# Substitutions in a minibinder against a Roadblock/LAMTOR2 protein

The target was a Roadblock/LAMTOR2 domain-containing protein from Longimonas.

Target sequence: MATSDALHDLLYELSDAVPGQIHGSLIASRDGLLITETLSDSEEAERIAAMVATTLGVSRRMARRLGAGVLNETAISATERRIQMYLIGSEGALAVVTAADANVALINIQARKVVKSAEPLLRDTNP

Starting binder: MSEDEKFIIELMEELESQFKEVIEKGKKEGGLTEEEELDLNDIKEVYRLAKVALKTFERLDKN

Structure prediction before any mutation:
């Protein structure tokens, strides 16, 4: 409850730090369950959270099989949007939906600040 | 059944097949290598996540 509010504030701070480039974002649990979002459609956000978690799981496996090491992030680069996805330690995931031509370096810097701040908050709510 | 559900079920079936392949290879070669053990763990984790996703989609689709 208070943790979900703190996580939601982090998502707003992210959008404010990269004005005009972020269409929305979400944080999911380690099980791929939606915790909080700024996407405006909570049912769609639940579907996307589940898709993000499975995508990151497959990405980690692929990275290991190809000798790439520890997964840093997964990105979908498409014609209308970019989707940046990050593991939050072993506790969850962050997904950021941006414009296709967003400043990826700036997005990554700000998103990783969210990951760093979110990890202890998620760990505190896990029994 | 929705397209989201169909997609996840197909992923789960593929992961089951790949899991069996790794296990069978390990039996023929006298055990699993460390890389194969990690791969099995990754397959299991993706399968677990896909199972949760399927439950989420089924609830939202409300058949």
């Amino acid at each position: 409850m208070a943790t979900s509010d703190a996580l939601h504030d982090l998502l707003y701070e992210l959008s404010d730090a990269v004005p005009g480039q972020i269409h929305g974002s979400l944080i999911a649990s380690r099980d791929g369950l939606l915790i909080t979002e700024t996407l405006s459609d909570s049912e769609e956000a639940e579907r996307i959270a589940a898709m993000v978690a499975t995508t990151l799981g497959v990405s980690r496996r692929m990275a290991r099989r190809l000798g790439a090491g520890v997964l840093n992030e997964t990105a979908i680069s498409a014609t209308e949007r970019r989707i940046q996805m990050y593991l939050i330690g072993s506790e969850g995931a962050l997904a950021v939906v941006t414009a296709a031509d967003a400043n990826v370096a700036l997005i990554n810097i700000q998103a990783r600040k969210v990951v760093k701040s979110a990890e202890p908050l998620l760990r505190d709510t896990n029994p | 059944m929705s397209e989201d559900e169909k997609f996840i079920i197909e992923l789960m079936e593929e992961l089951e097949s790949q899991f069996k392949e790794v296990i069978e290879k390990g039996k023929k070669e006298g055990g699993l290598t460390e890389e194969e053990e990690l791969d099995l763990n990754d397959i299991k984790e993706v399968y677990r996540l896909a199972k949760v996703a399927l439950k989420t989609f089924e609830r939202l689709d409300k058949n």

Every structure and outcome here was computed, and none was measured in an experiment.

## 1. V to N at position 52

In the binder's second helix, V52 rested against target L33. Substituting asparagine was predicted to strengthen binding, and this variant became the best design so far. N52 formed a hydrogen bond to the backbone of target D31, suggesting that this loop rewarded a polar partner.

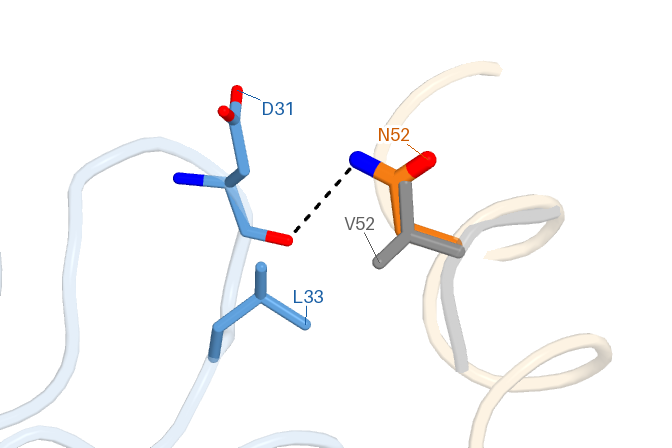
V to N at position 52 near target D31 and L33, with the old side chain gray, the new one orange and target residues blue. Here and below, any dashes link polar atoms that lie close in one sampled model; the text follows the consensus of the predictions, so the two can differ.

## 2. F to L at position 57

Binder F57, in the second helix, lay against target R47, A50 and M51. With leucine, predicted affinity was far lower. L57 reached only R47, and binder D4 lost its salt bridge to that arginine. Although binder A53 now touched target A50, leucine probably left too much of the patch uncovered.

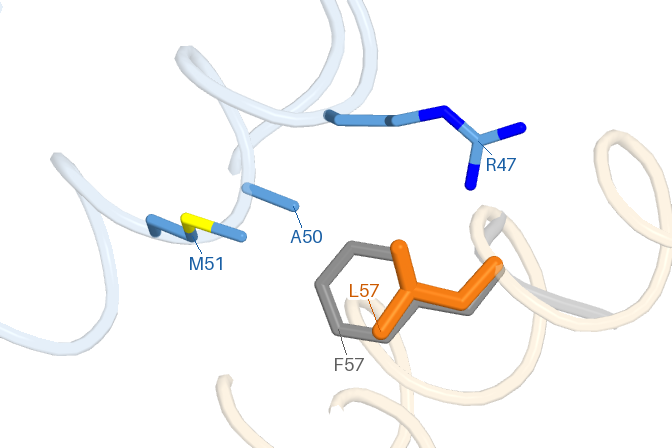
F to L at position 57, with target R47, A50 and M51.

## 3. E to A at position 10

Binder E10, in the first helix, had no lasting contact with the target. Alanine left predicted affinity essentially unchanged and was not kept. It made no steady contact either, consistent with a position outside the interface.

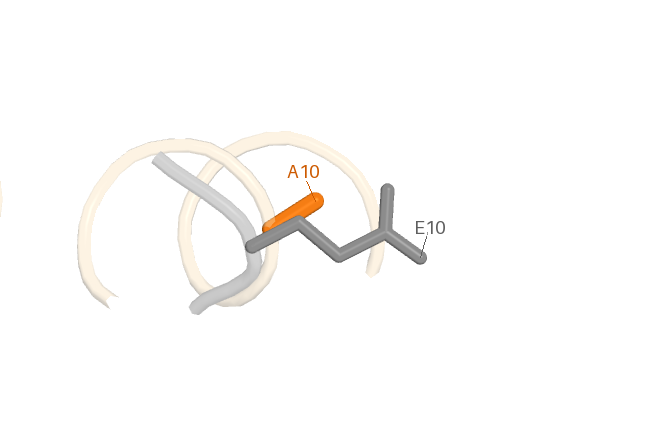
E to A at position 10, with no target residue close enough to draw.

## 4. I to L at position 43

Binder I43, in the second helix, leaned on target R61. Leucine made little difference to predicted affinity, so isoleucine stayed. L43 touched the same arginine, and a similarly sized hydrophobic group apparently served equally well.

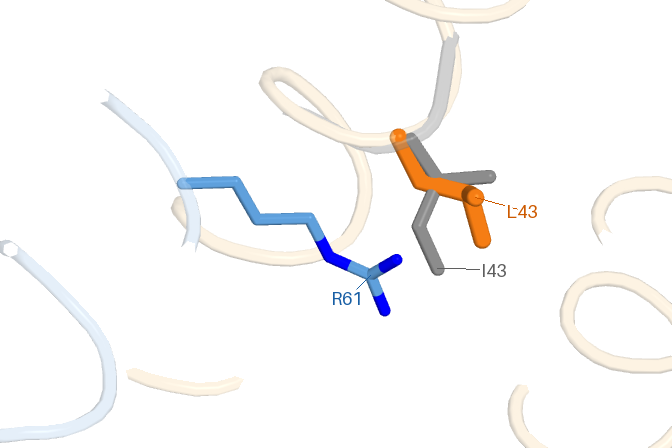
I to L at position 43, with target R61.

## 5. D to R at position 42 and R to A at position 59

In the second helix, binder D42 touched target R61 and formed a salt bridge with R64, while binder R59 paired with target E46. Together, the substitutions were expected to reduce affinity sharply. Both bridges disappeared, the new R42 sat near target R60, and binder R48 lost its hydrogen bond to the backbone of target R30. New bridges from binder D39 and E45 to target R65 and R60, respectively, apparently could not offset the losses and likely repulsion.

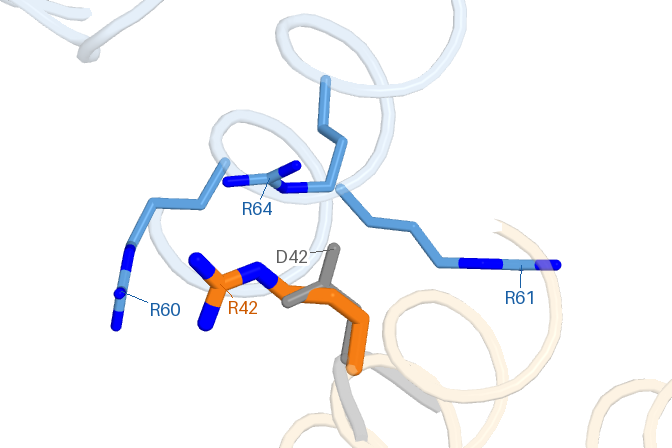
D to R at position 42, with target R60, R61 and R64.

## 6. D to W at position 39 and I to W at position 43

Binder D39, in the second helix, formed a salt bridge with target R61 and touched R65; binder I43 also met R61. The paired tryptophans were predicted to weaken binding greatly. Their contacts were unknown because the binder could not be placed reliably. Crowding and lost charge were both plausible causes.

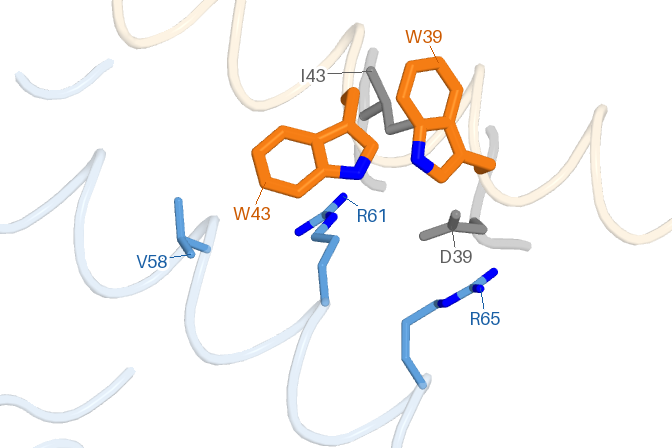
D to W at position 39 and I to W at position 43, with target V58, R61 and R65.

## 7. N to M at position 52

Binder N52 was hydrogen-bonded to the backbone of target D31. Predicted affinity was about the same with methionine, and asparagine was retained. M52 lay against target D31 and L33, so added packing may have compensated for the missing bond.

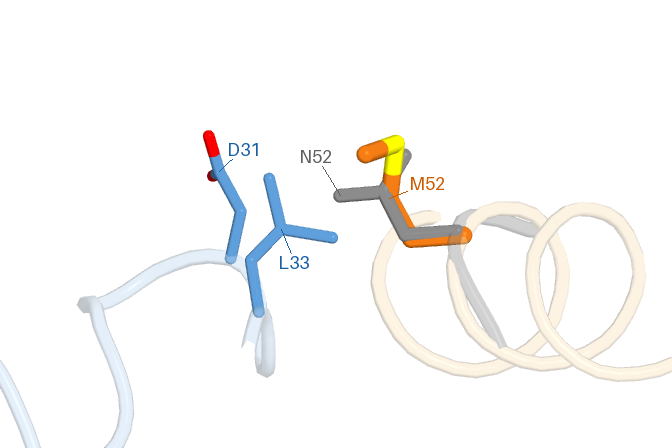
N to M at position 52, with target D31 and L33.

## 8. N to R at position 52 and R to Y at position 59

Binder N52 held the backbone of target D31, and binder R59 paired with target E46. This variant's predicted affinity was much lower. R52 only grazed target D31 and L33, and Y59 found no steady partner. Losing both polar interactions probably mattered, though their shares could not be separated.

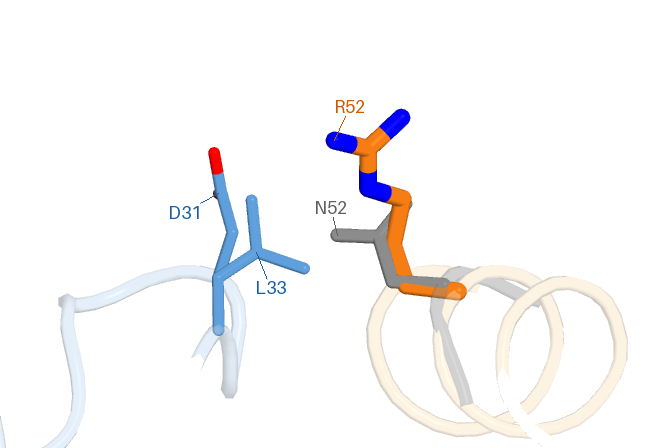
N to R at position 52, with target D31 and L33.

## 9. D to E at position 39 and D to L at position 42

Binder D39 and D42 formed salt bridges with target R61 and R64, respectively. Replacing both was predicted to weaken binding substantially. E39 bridged target R61 and R65, whereas L42 touched R61 and R64 without pairing charges. The missing acid at position 42 was a likely cause, but neither substitution was tested alone.

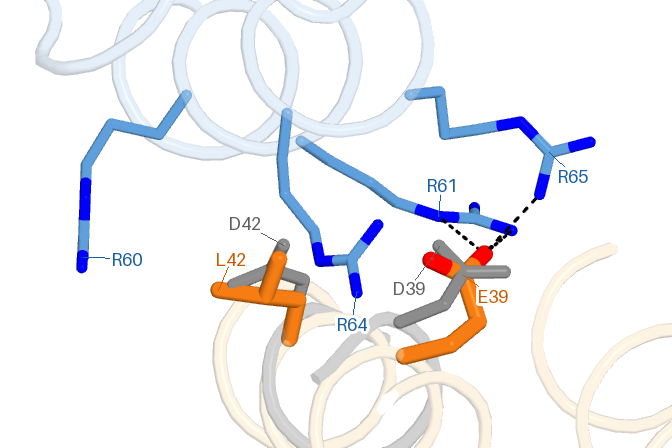
D to E at position 39 and D to L at position 42, with target R60, R61, R64 and R65.

## 10. F to Q at position 57 and D to E at position 61

Binder F57 covered target R47, A50 and M51, and binder D61, late in the second helix, paired with R47. Predicted affinity fell steeply. Q57 merely brushed R47, E61 made no lasting contact, and binder D4 lost its bridge too. The substitutions together seemed to undo the cluster around that arginine.

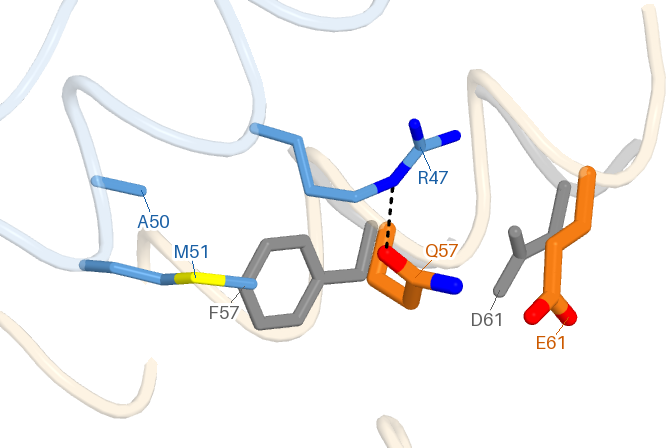
F to Q at position 57 and D to E at position 61, with target R47, A50 and M51.

## 11. N to W at position 52

Tryptophan replaced the binder asparagine bonded to the backbone of target D31. The substitution was expected to reduce affinity greatly. W52 touched D31 without the hydrogen bond, and binder T56 lost contact with target E46. Since methionine had been tolerated, the rigid bulk of the rings was a likelier cause than the missing bond alone.

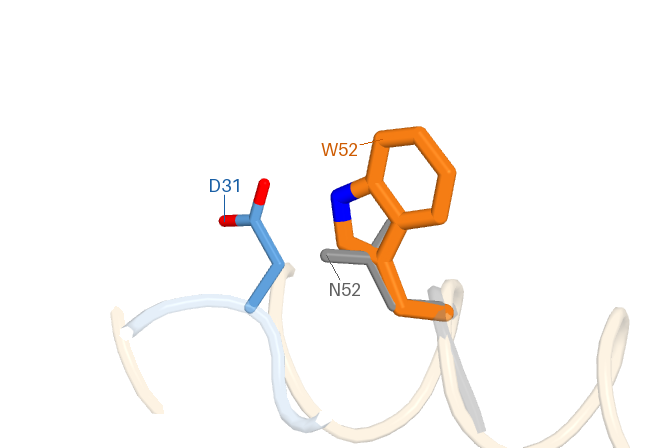
N to W at position 52, with target D31.

## 12. L to R at position 60

Binder L60, in the second helix, nestled against target E43, E46 and R47. Arginine gave a far lower predicted affinity. Yet it still touched E43 and R47, and gained a salt bridge to E46 and a backbone hydrogen bond with R47. These contacts did not explain the result.

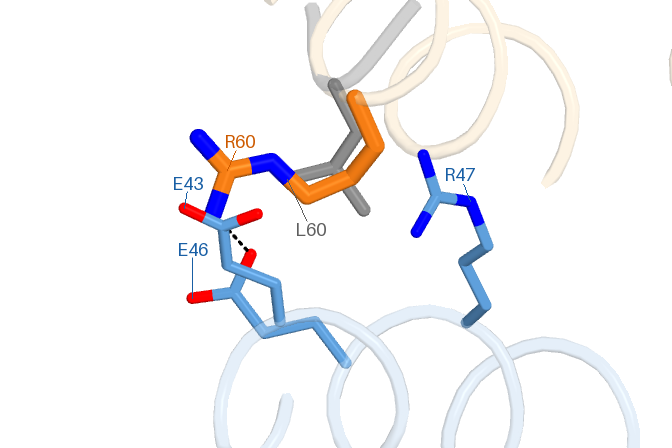
L to R at position 60, with target E43, E46 and R47.

## 13. F to K at position 57 and L to F at position 60

Between them, binder F57 and L60 covered target E43, E46, R47, A50 and M51. The substitutions were predicted to weaken binding severely. No dependable arrangement of the complex emerged, so any explanation was tentative, but lysine would plausibly suit neither positive R47 nor nonpolar A50 and M51.

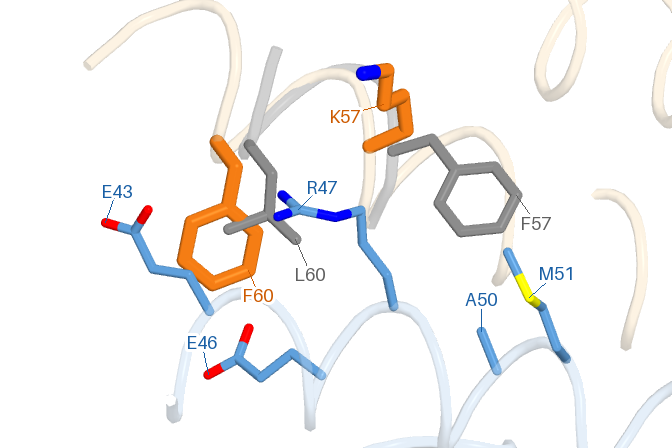
F to K at position 57 and L to F at position 60, with target E43, E46, R47, A50 and M51.

## 14. Q to E at position 18 and D to N at position 39

Binder Q18, in the first helix, made a hydrogen bond to target R61, which also paired with binder D39. Predicted affinity was lower for this variant. E18 formed salt bridges with target R61 and R65, while N39 offered R61 only a hydrogen bond. An acid at position 18 may have been an inadequate replacement for one at 39.

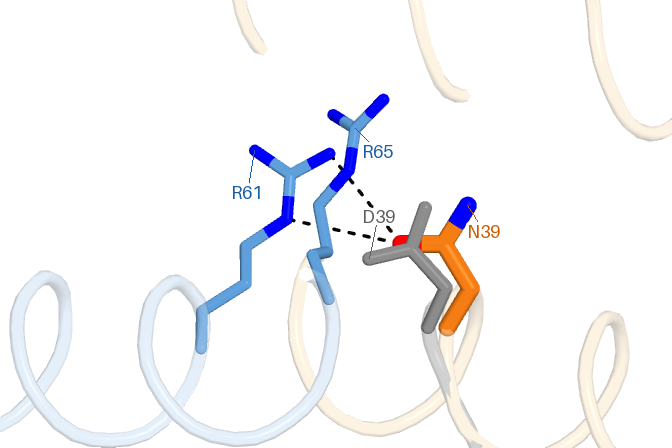
D to N at position 39, with target R61 and R65.

## 15. Q to R at position 18

Here binder Q18, hydrogen-bonded to target R61, was replaced alone. Arginine was expected to reduce affinity. R18 made no stable target contact, and binder D39 exchanged its packing against target R65 for a salt bridge. The lost hydrogen bond and a positive charge near the target's arginines probably contributed.

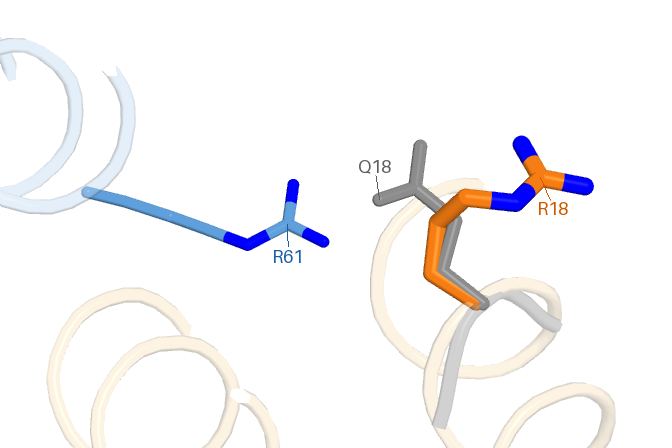
Q to R at position 18, with target R61.

## 16. I to M at position 8 and V to I at position 46

Binder I8, in the first helix, scarcely reached target T54, while binder V46, in the second, touched target G57 and V58. The pair was expected to enhance affinity, and both substitutions joined N52 in the best design so far. M8 settled against T54, and I46 added target R61 to its contacts. Fuller packing was the likely reason, although neither substitution could be credited alone. Binder D39 also bridged target R65, but had done so in several discarded variants too.

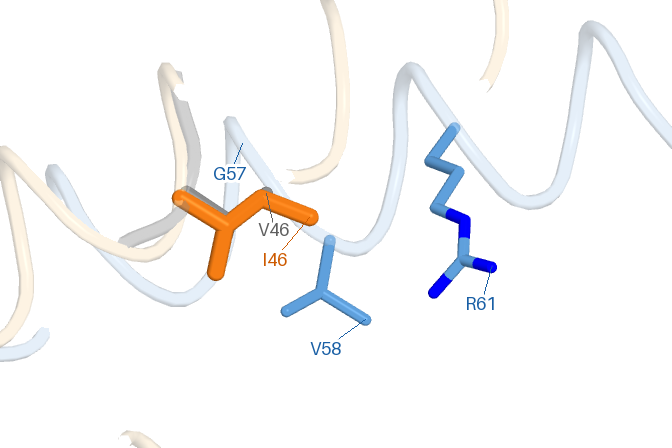
V to I at position 46, with target G57, V58 and R61.

## 17. D to K at position 4

Early in the first helix, binder D4 formed a salt bridge with target R47. With lysine, predicted affinity was much lower. K4 placed a positive charge beside R47, presumably turning attraction into repulsion.

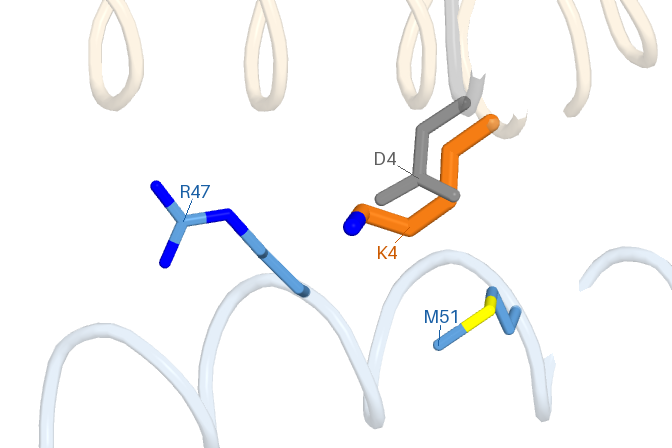
D to K at position 4, with target R47 and M51.

## 18. D to N at position 61

Binder D61 also paired with target R47. Asparagine left predicted affinity about level and was not carried forward. N61 made a hydrogen bond to R47, and binder D4 lost its bridge, suggesting that salt bridges to this arginine were dispensable when its other contacts remained.

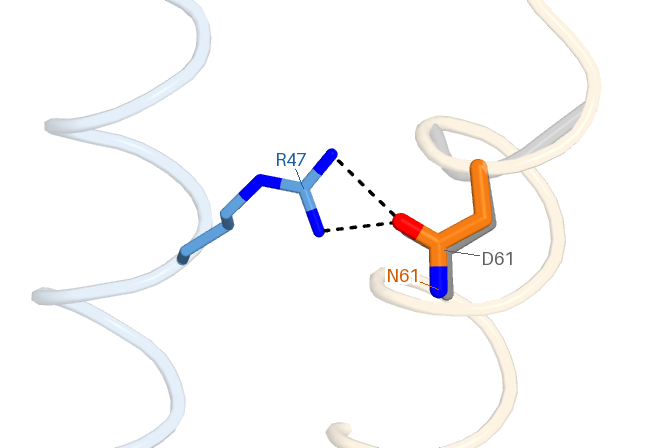
D to N at position 61, with target R47.

## The final design and what the predictions favored

Variant 16 was the best overall, combining I to M at position 8, V to I at position 46 and V to N at position 52. Its predicted affinity was higher than the starting binder's, and its interface was modelled with confidence.

Final sequence: MSEDEKFMIELMEELESQFKEVIEKGKKEGGLTEEEELDLNDIKEIYRLAKNALKTFERLDKN

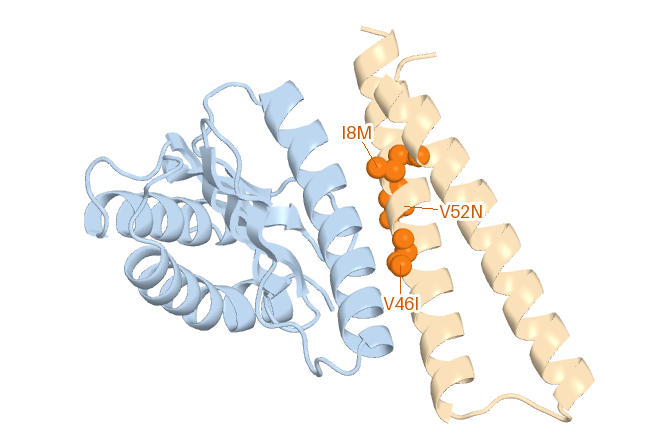
The final complex, with the target pale blue, the binder pale orange and side chains that differ from the start as orange spheres.

Facing target R60, R61, R64 and R65, the predictions favored acids at binder positions 39 and 42, although these were only changed alongside other residues. Nearby, they favored glutamine over arginine at position 18 and accepted isoleucine or leucine at 43. Along target T54, G57 and V58, they preferred binder M8 and I46 as a pair.

Around target R47, the predictions favored aromatic binder F57, leucine over arginine at position 60 and aspartate over lysine at 4, while 61 could be neutral and polar. Binder R59, opposite target E46, seemed worth keeping, though it was never changed alone. At the target's D31 loop, binder position 52 suited asparagine or flexible methionine, but not tryptophan.

Overall, the predictions favored close packing and complementary charge. They argued against shrinking binder F57, placing positive side chains beside the target's arginines, putting tryptophans at both 39 and 43, or assuming that an added salt bridge would improve a design.